The binder covers a helical surface on a DUF2949 domain-containing protein from Cyanophyceae. Tryptophan, methionine, phenylalanine and leucine side chains form a hydrophobic patch there, with a glutamine at one edge and several acidic residues at another. The binder is a 69-residue minibinder. All structures and binding effects described here come from computation, and none has been measured.

Target sequence: MELMMNHPLVCFLSEDLALPHESIALAVQHSEQTPSLLPMILWQYGLVSLAQLEQIFDWLEHRHVSPVQNQPEYEYEQAA

Starting binder: SEEKKIILKLIKLEEERFKIQSAQLKGAIKKTKKSKIKQQLFKDALEALKNMHKVIEKILVELYKAAPN

Co-folded model of the target and the binder:
């Protein structure tokens, strides 16, 4: 589980949405067990608007189009 | 007591927050029907909101019961 400062999602939040790294780090700590919940946690904290939450989800959808760029949780579903 | 009044206000604020945020997510779920991945992400967020609301309300209710009258 690596929602660390170098994770591509964290870079998107920092660079495209201009979120402070301290805010991202706090949300990462609360999402360590389920990294896909990071955007919802940011929204719950009031750190992103609903429109920004949709932008984050757009970004996540784009990454799912490239199976070579994997999420560890999704590797196990390829055998089924 | 002042503690009970404050806690009751917090309970009402949390109920209002949950109502507003769940409606926002439900609207987003409707507006993203063309994108199954985005729609599922909003559905996951709604479920997480419900779970957090449940925990927050239970804590506030217990604090209300424990506060002096």
């Amino acid at each position: 589980m690596e929602l660390m400062m170098n994770h591509p999602l964290v870079c998107f939040l920092s660079e495209d949405l201009a979120l402070p790294h301290e805010s991202i780090a706090l949300a990462v700590q609360h999402s360590e067990q389920t990294p896909s919940l990071l955007p919802m946690i940011l929204w719950q904290y009031g750190l992103v608007s609903l429109a920004q939450l949709e932008q984050i989800f757009d970004w996540l959808e784009h990454r799912h189009v490239s199976p070579v760029q994997n999420q560890p949780e999704y590797e196990y579903e390829q055998a089924a | 007591s002042e503690e009970k009044k404050i806690i009751l206000k917090l309970i009402k604020l949390e109920e209002e927050r949950f109502k507003i945020q769940s409606a926002q997510l439900k609207g987003a779920i409707k507006k993203t029907k063309k994108s199954k991945i985005k729609q599922q992400l909003f559905k996951d967020a709604l479920e997480a909101l419900k779970n957090m609301h449940k925990v927050i309300e239970k804590i506030l209710v217990e604090l209300y019961k424990a506060a002096p009258n």

At the start, the binder's first helix lies against target W43 and L50, while its second runs from target H64 past F57 to M40 and Q44. Each variant mutates the binder and is compared with the parent sequence, meaning the best design up to that point.

Q: What happens with I37Q and K38N, near the start of the second helix?

A: Predicted affinity falls sharply, and the model cannot place the binder reliably. In the parent, I37 touches target E61 and H64, while K38 lies along target F57 and forms salt bridges with E54 and D58. Losing a hydrophobic side chain and a positive charge could both matter, but the pair does not separate them.

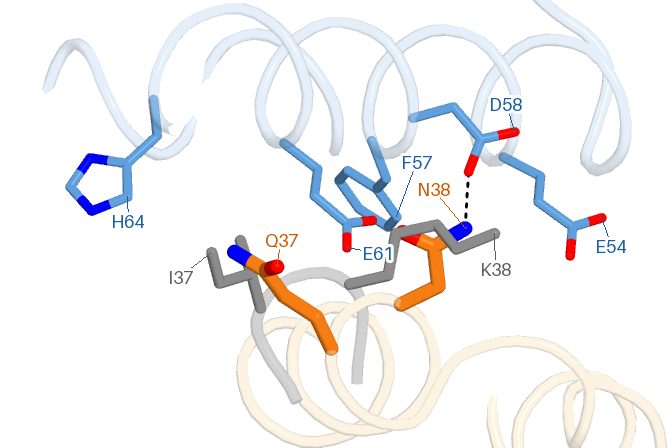
K38N and I37Q beside target E54, F57, D58, E61 and H64, with old side chains gray, new ones orange and target residues blue. Throughout, dashed lines are the polar contacts of just the one model drawn; the text goes by what most predictions agree on, which may be fewer bonds.

Q: How do M52F and I56R, farther along that helix, fare?

A: The variant ranks better and becomes the parent sequence. M52 touched target Q44, and the broader F52 reaches M40 as well. I56 had no lasting contact, whereas the long, polar R56 hydrogen-bonds to target Q44. Binder Q21 also bonds to that glutamine, though A45 loses target M40. Either mutation, or both, may supply the gain.

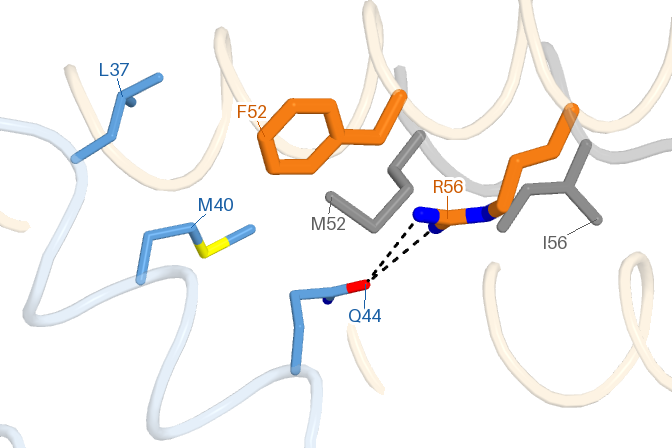
M52F and I56R with target L37, M40 and Q44.

Q: What follows from Q21L and L25Q in the first helix?

A: By the model, this variant is less likely to bind. Both positions still touch target W43, but L21 cannot make the hydrogen bond that Q21 made to target Q44, and Q25 sets a polar amide where leucine met the tryptophan ring. A new hydrogen bond from binder Q24 to target W43 apparently does not compensate.

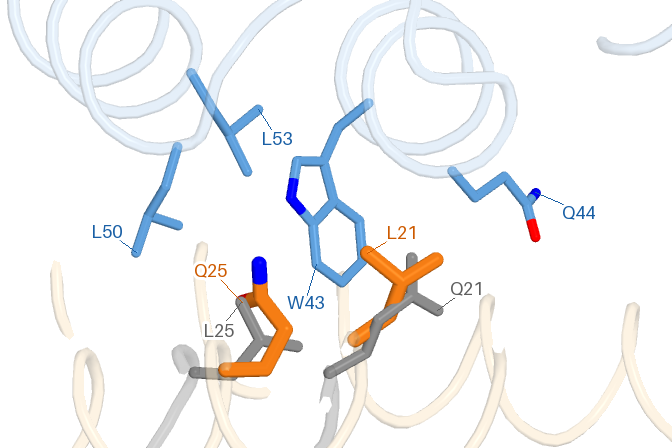
Q21L and L25Q with target W43, Q44, L50 and L53.

Q: What does L41V do in the second helix?

A: It is predicted to be very damaging, leaving no dependable model of the complex. L41 rests against target F57 and L60. Valine is also hydrophobic, but it is shorter and less suited to helices, so it may fail to fill that space.

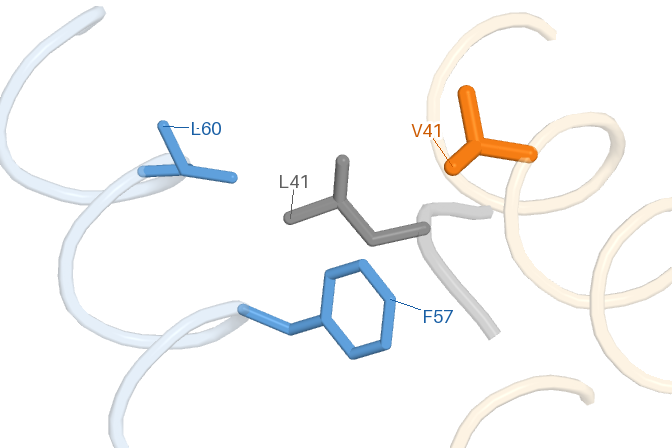
L41V with target F57 and L60.

Q: How does the second helix respond to F42Y and A48Y?

A: The variant is inferior by the score. F42 contacted target L53, E54 and F57, while Y42 keeps only F57. Y48 presses against target L37 and M40, which alanine only grazed, but the hydrogen bonds from binder R17 and Q21 to target Q44 disappear. The added bulk may disturb how the helix sits.

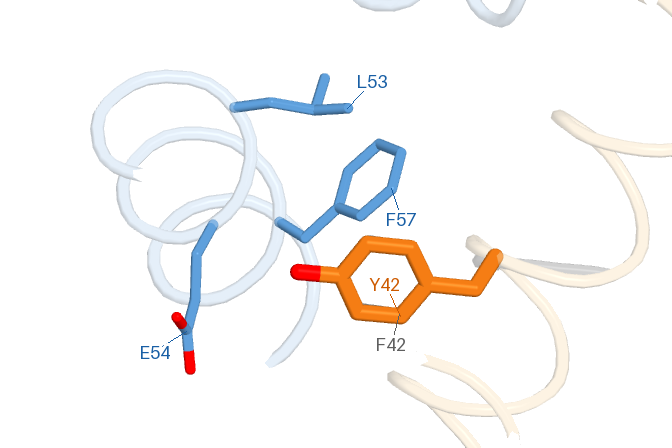
F42Y with target L53, E54 and F57, the old binder laid onto the new pose.

Q: What is the effect of L41M with R56T?

A: The ranking is about the same, so the parent sequence stays. M41 retains leucine's contacts with target F57 and L60, as suits a flexible hydrophobic chain of similar size. T56 loses arginine's hydrogen bond to target Q44, and binder R17 and Q21 lose bonds there too, suggesting that these are not essential.

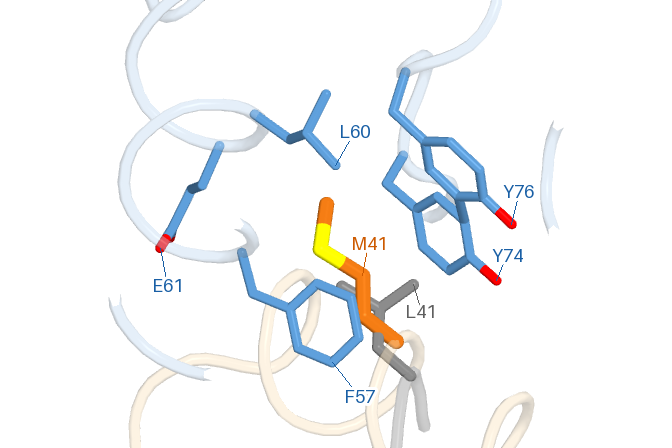
L41M with target F57, L60, E61, Y74 and Y76.

Q: What about I37Y?

A: It is predicted to be tolerated, with no real gain, and is not kept. I37 touches target E61 in this parent, and the larger tyrosine adds L60 and H64, while binder Q21 loses its bond to target Q44. There seems to be room for a ring, but wider contact need not improve the ranking.

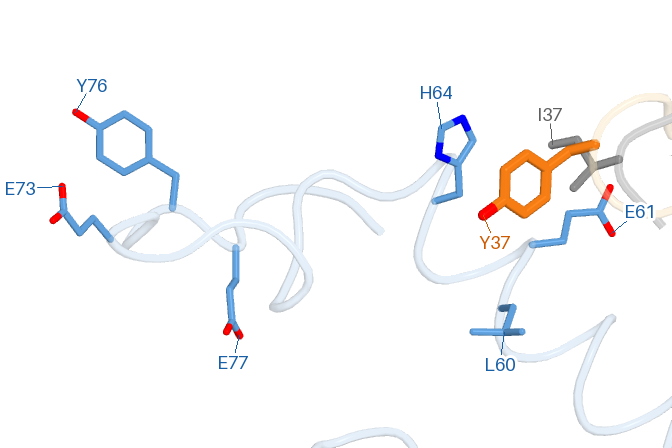
I37Y with target L60, E61, H64, E73, Y76 and E77.

Q: What does L41R do?

A: Predicted affinity falls. Arginine still reaches target F57 and L60, but it brings a charge to a hydrophobic site, which is probably costly. Binder K38 also stops nestling against target F57 and D58, and binder Q21 loses its bond to target Q44.

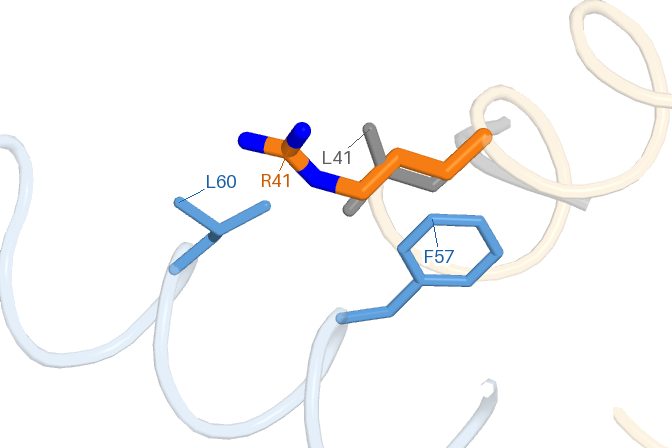
L41R with target F57 and L60.

Q: How do R17L and K36Y, one in each helix, compare with the parent?

A: Predicted affinity is essentially unchanged, and neither mutation is kept. R17 hydrogen-bonded to the backbone and side chain of target Q44, while L17 makes no regular contact. Position 36 stays clear of the target as either residue. The R17 bonds therefore look dispensable.

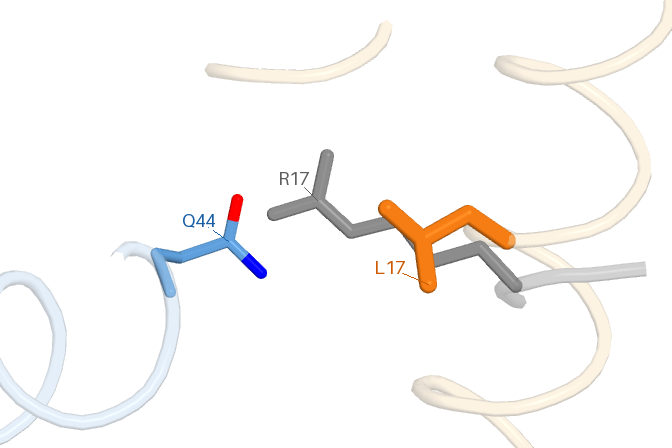
R17L with target Q44.

Q: What comes of K9E in the first helix and S35R in the connecting loop?

A: This variant is superior by the score and becomes the parent sequence. S35 hydrogen-bonded to target E61, whereas R35 forms salt bridges with both D58 and E61, matching a long positive side chain to the acidic edge. Binder I37 regains target H64, and Q21 loses its bond to target Q44. Position 9 has no stable contact before or after, so S35R is the likelier cause, though it is not tested alone.

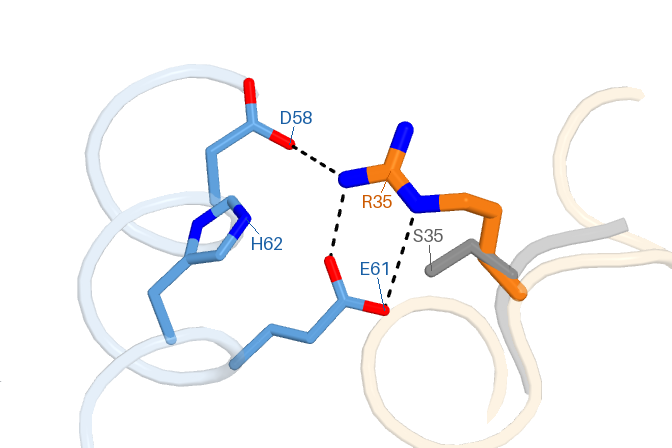
S35R with target D58, E61 and H62.

Q: What happens with Q21V and A48M?

A: The variant ranks worse. V21 still touches target W43 and M48 still touches target M40, but the binder shifts. Its Q24 leaves target W43, its K38 leaves F57, and its K31 loses a salt bridge to E54. As with tyrosine, extra bulk at 48 may displace the helix, although valine at 21 could also be responsible.

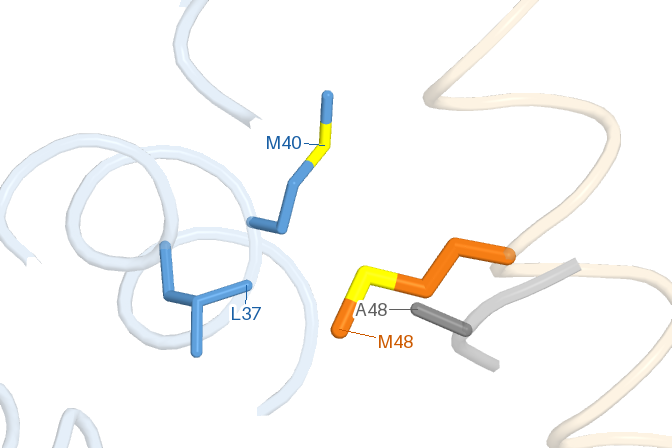
A48M with target L37 and M40.

Q: How does the pairing of K38F and F42Y fare?

A: The variant is far less likely to bind, by the model, which finds no trustworthy placement for it. K38 lay against target E54, F57 and D58, with a salt bridge to D58 that phenylalanine cannot form. Y42 adds a hydroxyl where F42 met target L53, E54 and F57. Both positions also changed in earlier variants that lost ground, but never alone.

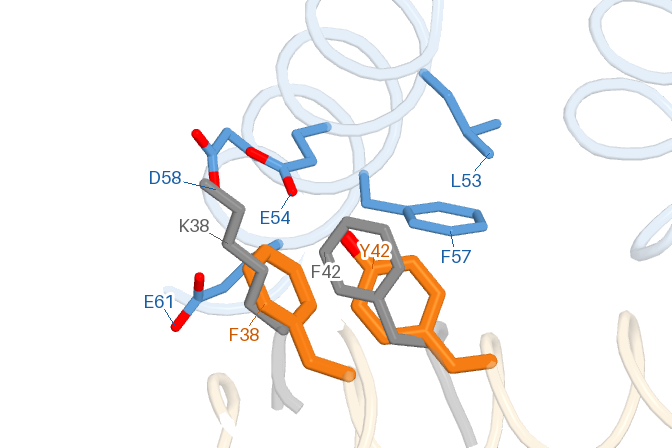
K38F and F42Y with target L53, E54, F57, D58 and E61.

Q: What does A45S do in the middle of the second helix?

A: Predicted affinity drops steeply, and the binder's position becomes uncertain. A45 sits against target M40. Serine adds only a hydroxyl, but that group may lack a partner on this hydrophobic surface, and serine also favors helices less than alanine does.

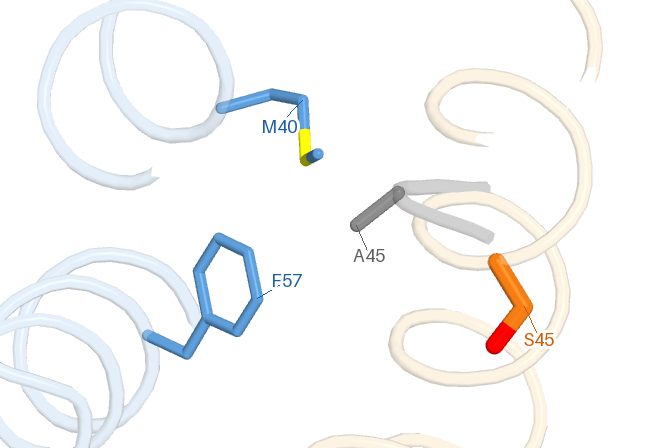
A45S with target M40 and F57, the variant laid onto the earlier design's pose.

Q: What follows from L41W and F42I?

A: The pair is predicted to be severely damaging. W41 keeps target F57 and L60 and adds E61, but I42 holds only F57, giving up L53 and E54. Binder I37 loses target E61, and R56 its bond to target Q44. Tryptophan may be too large, isoleucine too short, or both.

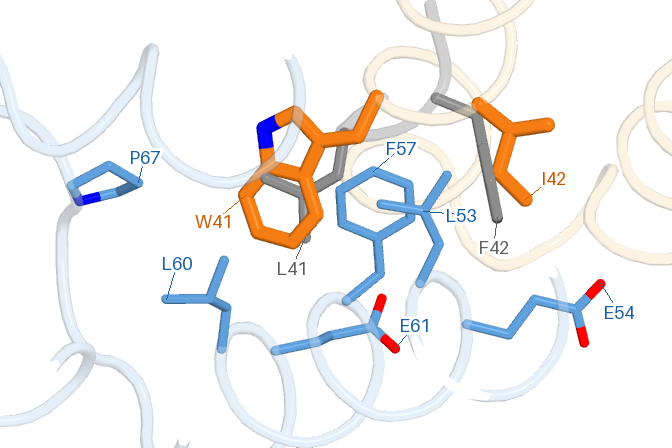
L41W and F42I with target L53, E54, F57, L60, E61 and P67.

Q: What is the effect of K12S in the first helix?

A: It ranks far worse, and the model no longer settles on a bound arrangement. K12 has no persistent contact with the target, so interface contacts do not explain the result.

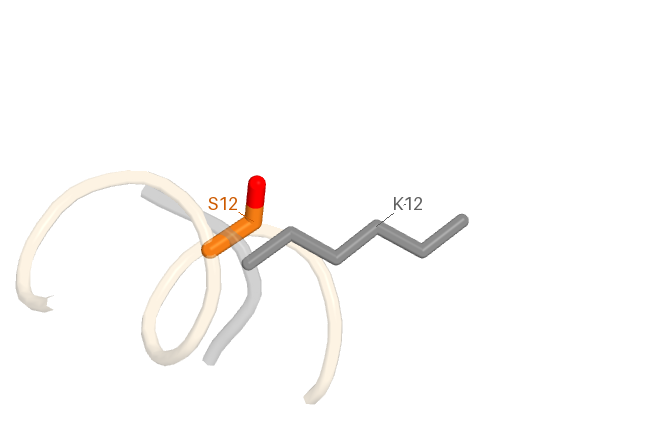
K12S, with the variant laid onto the earlier design's pose and no target residue close enough to draw.

Q: What is the effect of K12A at the same position?

A: Predicted affinity rises, and the mutation is kept. Like lysine, A12 stays away from the target. Elsewhere, binder R17 and Q21 gain hydrogen bonds to target Q44, while binder Q24, K38 and F42 lose contact with target W43, E54 and L53, respectively. Alanine favors helices more than lysine, and serine less, so helix stability could explain both results, though this is only an inference.

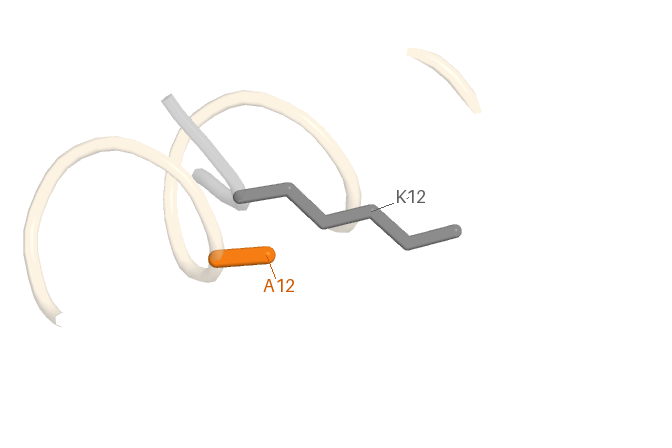
K12A, with no target residue close enough to draw.

This last variant is the best overall. It carries K9E, K12A, S35R, M52F and I56R, ranks far better than the start, and has a confidently predicted interface.

Final binder: SEEKKIILELIALEEERFKIQSAQLKGAIKKTKKRKIKQQLFKDALEALKNFHKVREKILVELYKAAPN

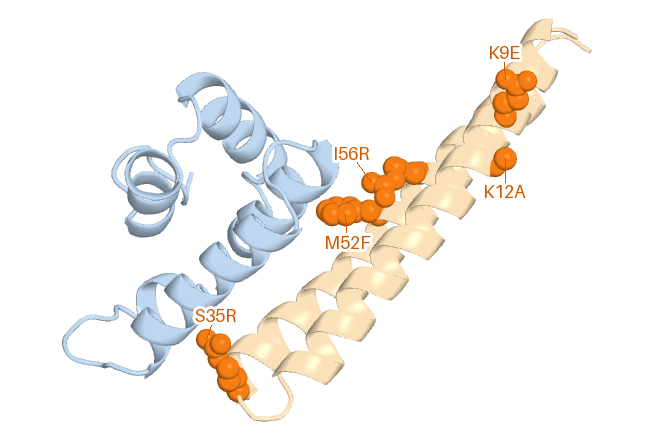
The final complex, with the target pale blue, the binder pale orange and side chains that differ from the start as orange spheres.

For this target, the predictions favor a close hydrophobic fit over M40, F57 and L60. On the binder, that means leucine or perhaps methionine at 41, phenylalanine at 42 and alanine at 45. Valine or arginine at 41 and serine at 45 are best avoided. Variants that replace F42 or enlarge A48 also rank worse, though always alongside another mutation. Position 37 accepts isoleucine or tyrosine.

At the target's acidic edge, E54, D58 and E61, the predictions favor positive partners, supplied by binder K31, R35 and K38. Around target W43 and Q44, they favor keeping binder Q21 and L25 and adding the F52 and R56 pair, although individual hydrogen bonds to Q44 appear expendable. Away from the interface, binder position 12 does best with alanine and poorly with serine.